# A nanobody against a RidA family protein from Microbacterium

The site on this Microbacterium RidA family protein poses a problem of mixed chemistry. Acidic side chains, which are costly to shield from water without a polar partner, lie beside small nonpolar ones on a helix and a neighbouring loop. All structures and binding outcomes here are computer predictions, and none has been measured experimentally.

Target: MDIDIIAPDHESPEEGSFSPAMRAGGWVFTSGQVGERTNGTVPESFPDEVELALDNLESVLAAAGSDLAHVMRIEVILADMSDFAAMNEVYRKRMSAPRPARYTHGSALAPGYRVEFVATAVVVD

Starting nanobody: DVQLQASGGGSVQAGGSLRLSCVASQNIDDFRIMGWYRQVPGSQRERVALITRLYIVYAGSVEGRFTISRDNAKNSIYLQMNNLKPEDSAVYYCRAKGDGDYWGQGTQVTVSS

Predicted starting complex, target first:
Amino acid sequence: MDIDIIAPDHESPEEGSFSPAMRAGGWVFTSGQVGERTNGTVPESFPDEVELALDNLESVLAAAGSDLAHVMRIEVILADMSDFAAMNEVYRKRMSAPRPARYTHGSALAPGYRVEFVATAVVVD
Amino acid sequence: DVQLQASGGGSVQAGGSLRLSCVASQNIDDFRIMGWYRQVPGSQRERVALITRLYIVYAGSVEGRFTISRDNAKNSIYLQMNNLKPEDSAVYYCRAKGDGDYWGQGTQVTVSS
Repeated sequence: MDIDIIAPDHESPEEGSFSPAMRAGGWVFTSGQVGERTNGTVPESFPDEVELALDNLESVLAAAGSDLAHVMRIEVILADMSDFAAMNEVYRKRMSAPRPARYTHGSALAPGYRVEFVATAVVVD
Repeated sequence: DVQLQASGGGSVQAGGSLRLSCVASQNIDDFRIMGWYRQVPGSQRERVALITRLYIVYAGSVEGRFTISRDNAKNSIYLQMNNLKPEDSAVYYCRAKGDGDYWGQGTQVTVSS
């Protein structure tokens, strides 16, 4: 079984602490995706941070030959569970039915992040 | 409404080169995913090359021979195709995805042995 590693276009796999995604046997496994711009900043509003985290997830899935519609399992980590309804509103708009199996929990995230997504998807290309 | 205009196809001998161009009607910074796909009649469209803000990915059959690039000032992406093989013959489509998912009309590439 061949294992494909997804990495940024300017970085070799050996240089990072983790792969943004790995692909094998028709499956894609992503690292945690946060709502961070390429310059390292996070949107001021929480709904915009959720949108950006899903944009970043979509990009890494696309690089791995998948998309948001083919996510089978998604894990959502919230820095504060009181944000569940606000996260869910954006999530339902961005994720088409039928939506993936989902697990949501609260946990500390690196400073500045309020949401993180981890996905397992199937390859479509 | 977004329009993508693909061009640069043609006929070449095996071992030759072509450069495809795709011009978008709006700023390409608006798209999270852009790329080139190809289709042979009777087959599904397949990804050839994809470029995002952080990632460039190629199909294994073209890696080392094809290069995708972008020029934000011209709202364009390109596909440089070197060492072309008869198996590369197809209609090549550009794609741009942001809020919407847009495809160009396609440009024919024909490689003779």

Residues are numbered sequentially along each chain, not by an antibody scheme. Mutations are always in the binder, and each variant is compared with the reference, the best design so far.

## CDR2 and the charges beside it

What consequence do R32K, V57I and K97R have for binding? It is predicted to weaken, and no reliable pose emerges. In the reference, R32 in CDR1 forms salt bridges with target D55 and E58, K97 in CDR3 pairs with E58, and V57 in CDR2 rests on target A63. The charges are preserved, so shape may matter, but no mutation is isolated.

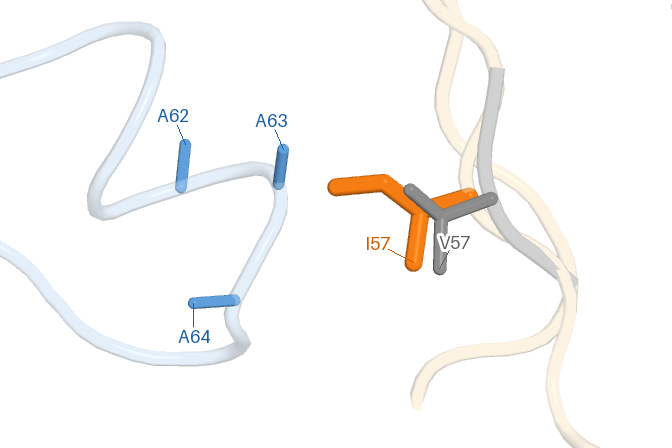
V57I laid onto the reference pose near target A62, A63 and A64, with the old side chain gray, the new one orange and target residues blue. Dashes in these pictures mark polar contacts in a single prediction; the discussion ignores those that don't recur across predictions.

Is L54Y a neutral change? No, it is predicted to be detrimental, leaving the placement uncertain. Binder L54 makes a backbone-to-backbone hydrogen bond with target D9. Tyrosine could make it too, so that contact does not explain the result.

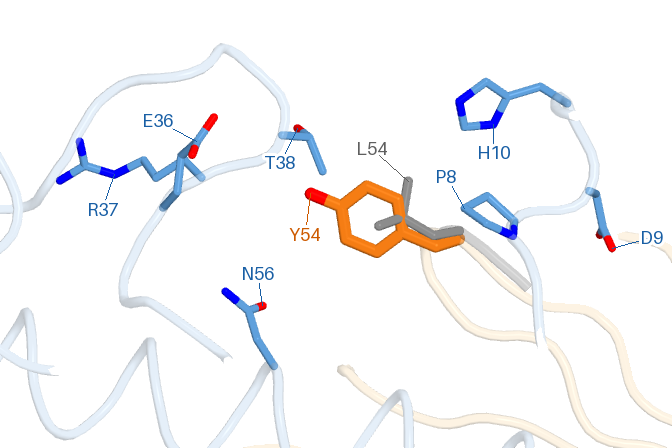
L54Y near target P8, D9 and T38.

How do L54D and Y55F affect the thermodynamic favourability of binding? It goes down in the prediction, with no dependable pose. Binder Y55 normally lies among target I6, A7, P8, P20, S59, V60 and A63. Phenylalanine keeps the ring but lacks the hydroxyl, while aspartate brings an acid near target D9. Either could be responsible.

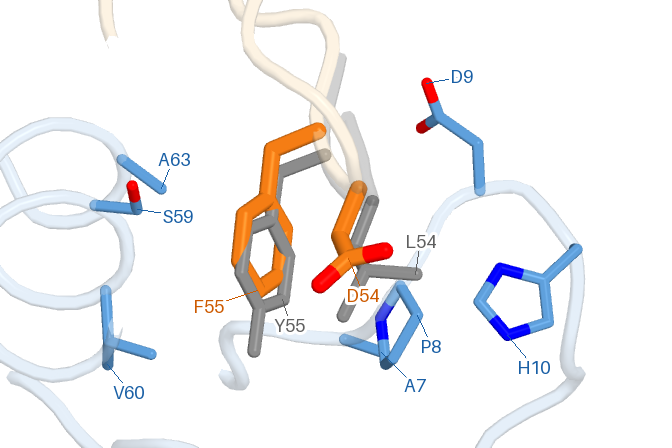
Y55F and L54D near target P8, D9 and V60.

Is complex formation favoured or disfavoured by L50V, I56L and V57L? The model disfavours it and cannot place the binder with confidence. The original CDR2 residues touch target A62, D9 and A63, respectively. All stay nonpolar, suggesting that hydrophobicity alone is insufficient.

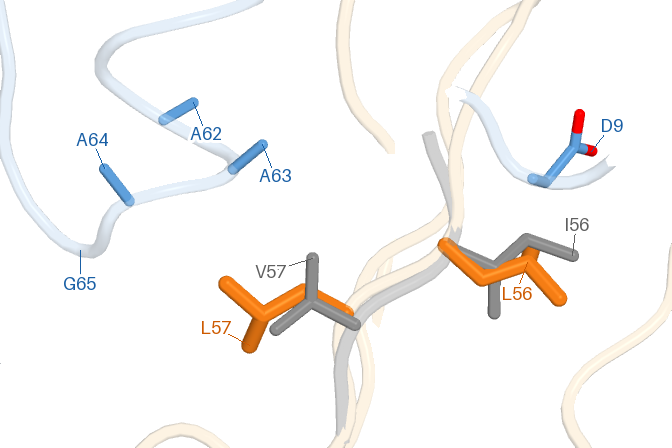
V57L and I56L laid onto the reference pose near target D9, A62 and A63.

Are L50W and Y55V favourable or unfavourable for binding? Unfavourable, by prediction, and the pose is unresolved. Tryptophan may crowd target A62, where leucine sits, and valine may be too short to replace the tyrosine ring.

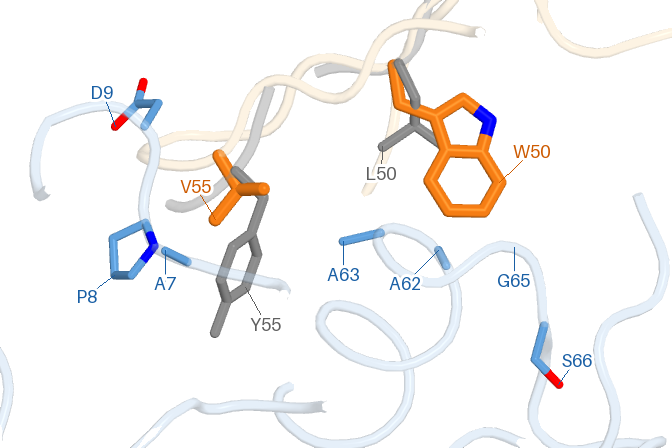
Y55V and L50W laid onto the reference pose near target P8, A62 and A63.

What do R32L and I56Q do to binding? It is expected to weaken, with no trustworthy pose. Leucine can neither form salt bridges nor hydrogen-bond through its side chain to target D55 and E58. Glutamine simultaneously changes the contact with target D9, so the cause is unclear.

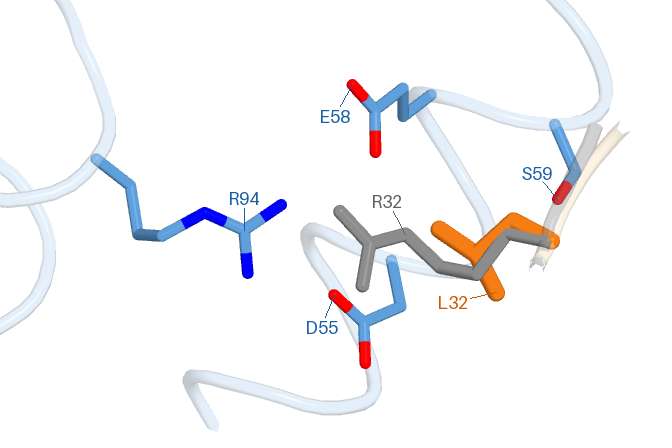
R32L laid onto the reference pose near target D55, E58 and R94.

Is Y55N neutral? No, it is computed to be detrimental, and the binder has no settled position. Small, polar asparagine probably cannot cover the largely nonpolar patch that tyrosine spans between the target's loop and helix.

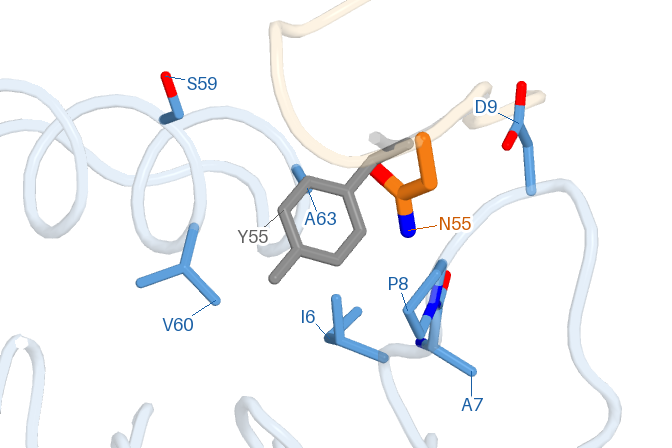
Y55N laid onto the reference pose near target I6, P8 and V60.

How do R53I and V57L affect the favourability of binding? The predicted favourability falls, and the pose is uncertain. Binder R53 lies against target T38, and V57 against A63. Each variant that enlarges V57 has fared worse, but always alongside other mutations.

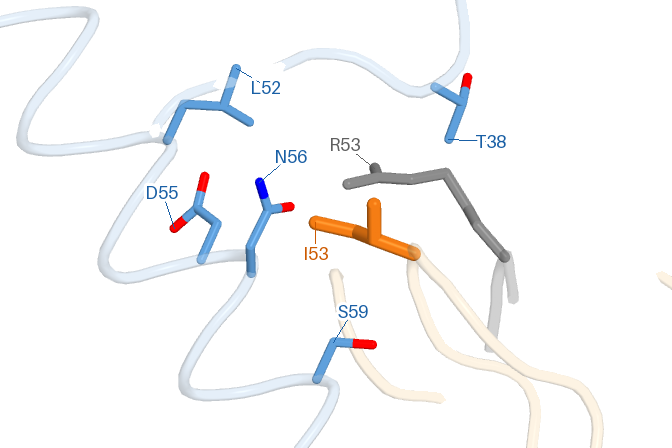
R53I near target T38, D55 and N56.

## The acidic helix and the loop around target D9

Do R32S and K97A favour or disfavour complex formation? They are predicted to favour it, and this variant becomes the reference. Both positions give up their salt bridges: S32 hydrogen-bonds to target D55, which A97 only grazes. The pose shifts, moving binder I33 off target A62 and onto D55. Framework R47 trades a backbone hydrogen bond with target A62 for one with S66 and leaves the like-charged target R23. Relief of repulsion, including that between the old R32 and target R94, may outweigh the lost ion pairs.

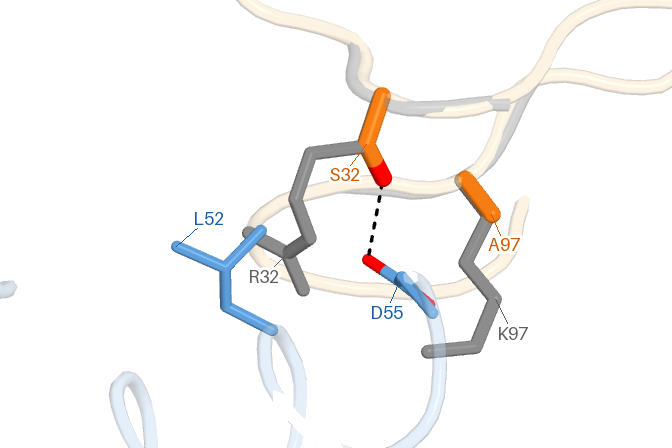
R32S and K97A near target L52 and D55, with the old binder laid onto the new pose.

Is L54Y favourable or unfavourable in this background? The prediction is unfavourable. Like leucine, tyrosine touches target P8 and keeps the backbone bond to D9. Binder R53, however, exchanges its hydrogen bond to target T38 for a salt bridge with E36 and a bond to the backbone of R37. The ring may disturb its neighbour, though the contacts give no clear cause.

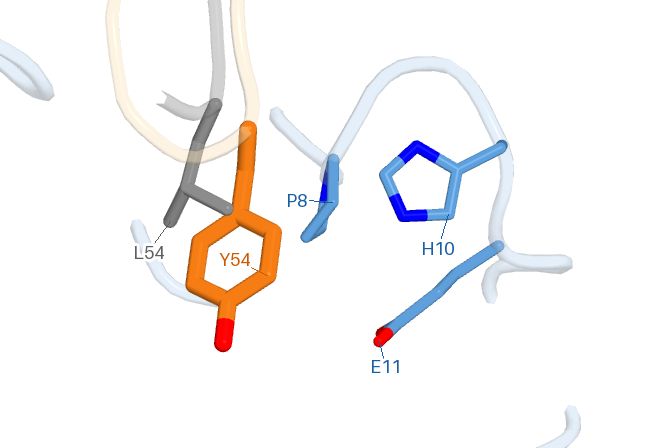
L54Y near target P8, H10 and E11.

What consequence do S32H, L54I and I56T have for binding? Predicted binding becomes much stronger, making this the new reference. Where serine bonded to target D55, H32 lies against D55 and E58 and hydrogen-bonds to E58. I54 preserves leucine's contacts with target P8 and D9. T56 keeps its backbone bond to D9 and adds a side-chain one. Elsewhere, binder I33 moves from target D55 to S59, and binder Y55 reaches target I6. Compact hydrogen-bond donors plausibly suit these acids, but the credit belongs to the set.

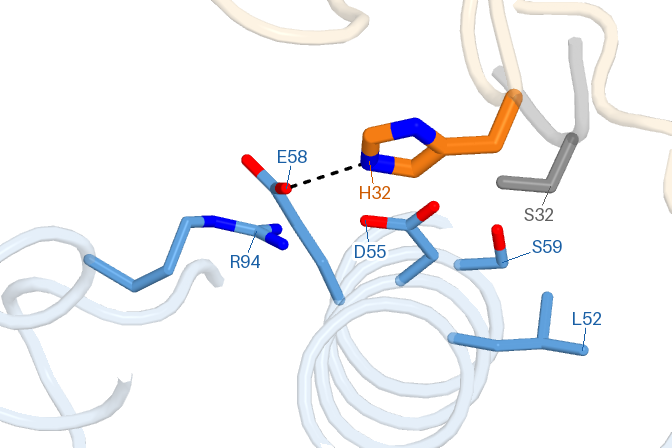
S32H near target D55, E58 and R94.

## The nonpolar patch and its rim

Are I33Q, Y55L and T56H neutral together? No, they are predicted to be severely detrimental, with no credible pose. They replace the isoleucine lying against target E58 and S59, the ring covering the nonpolar patch, and the hydroxyl bonded to target D9. Any of these losses could contribute.

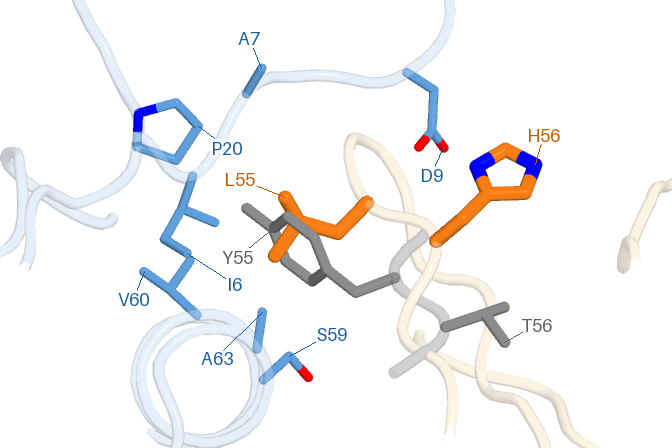
Y55L and T56H near target I6, D9 and V60.

How does Y55R affect the thermodynamic favourability of binding? It drops sharply in the model, which finds no reliable placement. A flexible, charged side chain probably suits target I6, P8, V60 and A63 poorly. Together with Y55N, this points to a need for the ring.

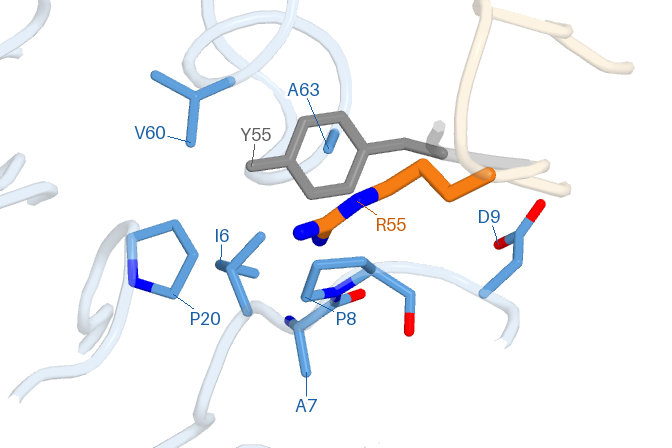
Y55R laid onto the reference pose near target I6, P8 and V60.

Is complex formation favoured or disfavoured by R53E, I54L and Y55F? It is predicted to be disfavoured. F55 retains tyrosine's contacts and adds target P20, L54 keeps isoleucine's and adds target T38, and E53 hydrogen-bonds to T38. Binder H32, however, loses its hold on target E58, and I33 leaves target S59. Those more distant losses may outweigh the local gains.

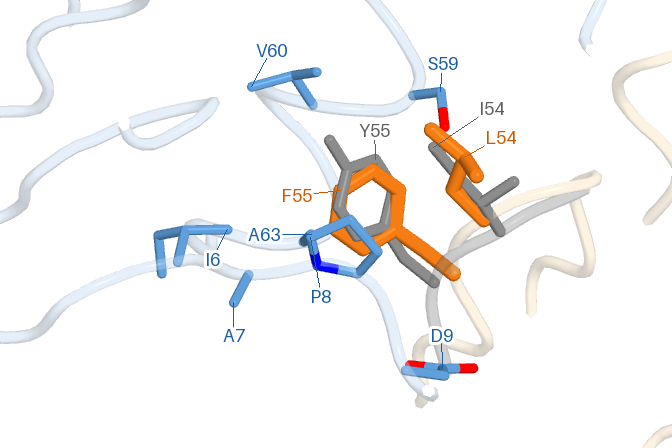
Y55F and I54L near target P8, D9 and V60.

Are I33K, T52Q and I54Y favourable or unfavourable? Strongly unfavourable, the model predicts, and the pose is in doubt. Binder I33 and T52 both lie against target S59, where longer side chains may not fit. Lysine's possible pairing with target E58 does not rescue the set, which also includes the tyrosine already disfavoured at binder position 54.

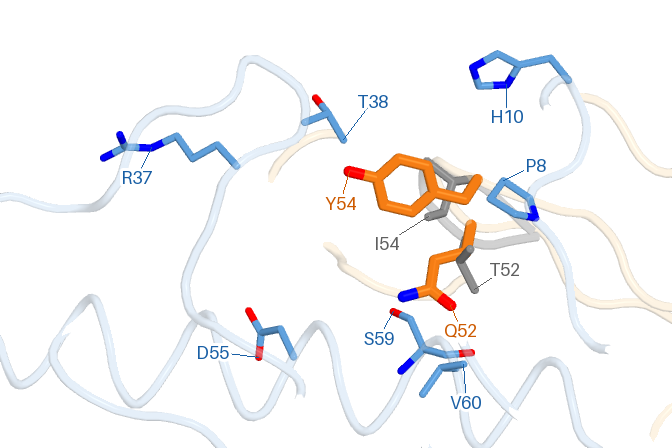
I54Y and T52Q laid onto the reference pose near target P8, T38 and S59.

What do I33V and I54L do to binding? Computed binding becomes much weaker, with no convincing pose. Valine shortens the side chain touching target E58 and S59, and leucine moves the branch point beside target P8. Other designs hold a pose with L54, which casts suspicion on I33V without isolating it.

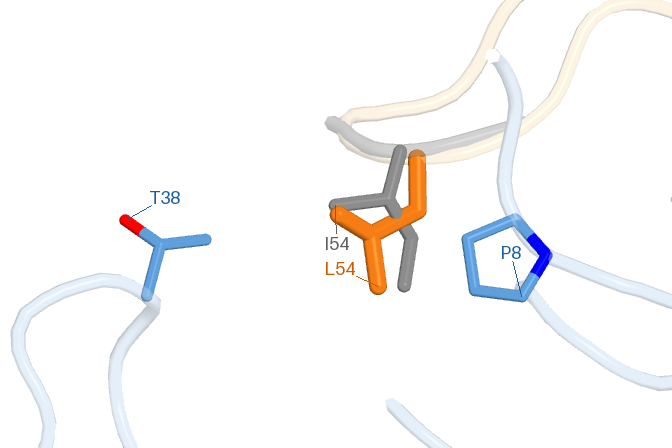
I54L near target P8 and T38.

Is the combination of L50F, T52D and Y55R neutral? No, it is predicted to be very detrimental, and the complex is poorly defined. Y55R does comparable harm alone, so little can be learned about phenylalanine beside target A62 or aspartate beside target S59.

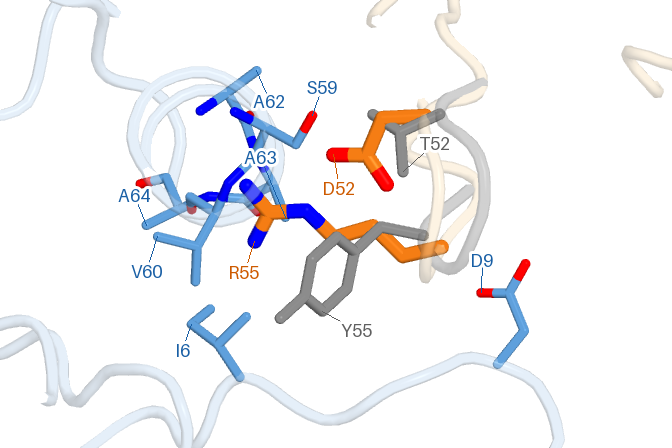
Y55R and T52D laid onto the reference pose near target S59, V60 and A63.

## Around target D9 and E58

How do T56E and R95K affect the favourability of binding? It is expected to go down. Glutamate replaces threonine's hydrogen bonds to target D9 with a like-charge encounter, and binder I54 also loses its backbone bond to D9. In CDR3, R95 forms a salt bridge with target E58, whereas K95 makes no lasting contact. Both changes plausibly contribute.

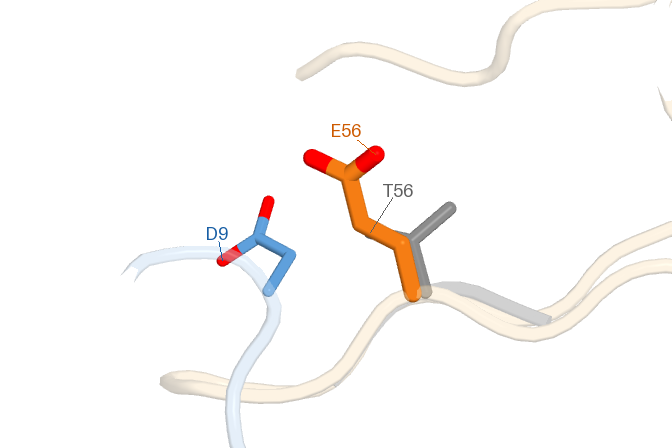
T56E near target D9.

Does A97I favour or disfavour complex formation? It is predicted to favour it, and the variant becomes the reference. Alanine has no persistent target contact, and isoleucine only brushes target E58, so the contacts hardly explain the gain.

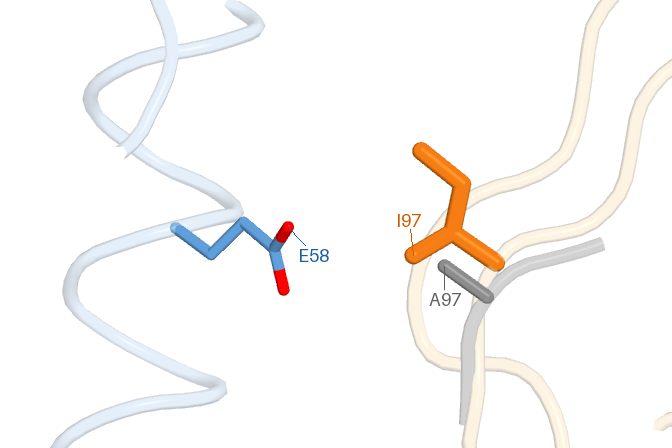
A97I near target E58.

## What the target wants

The best design carries R32H, L54I, I56T and K97I relative to the start. It is predicted to bind far better, with a confidently modelled interface.

Final nanobody: DVQLQASGGGSVQAGGSLRLSCVASQNIDDFHIMGWYRQVPGSQRERVALITRIYTVYAGSVEGRFTISRDNAKNSIYLQMNNLKPEDSAVYYCRAIGDGDYWGQGTQVTVSS

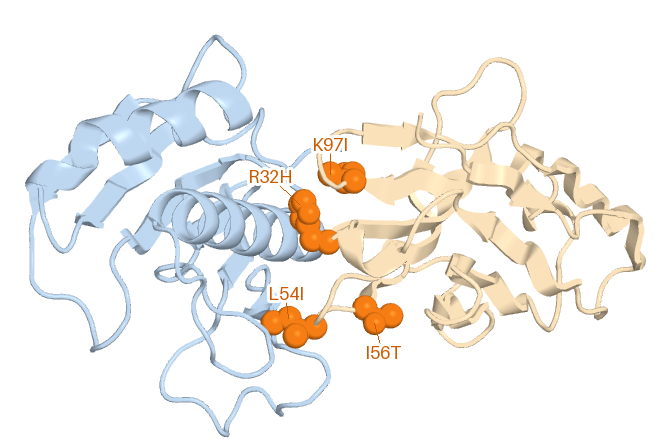
The final complex, with the target pale blue, the binder pale orange and side chains that differ from the start as orange spheres.

The predictions favour an aromatic ring at binder position 55, preferably tyrosine, across the patch around target I6, P8, V60 and A63. Beside it, they favour I54 against target P8, with a backbone bond to D9, and the small hydroxyl-bearing T56 bonded to that same acid.

Along the target helix, the preferred design uses H32 to meet D55 and E58, and isoleucine over alanine at CDR3 position 97. It retains I33, L50, T52 and V57 for close packing and R47 for a backbone bond to target A62, although none of these is tested alone.

The predictions argue against asparagine or arginine at binder position 55, tyrosine at 54 and, less certainly, acids near target D9. They also caution against choosing by charge alone, since a design can improve on this acidic surface while giving up salt bridges.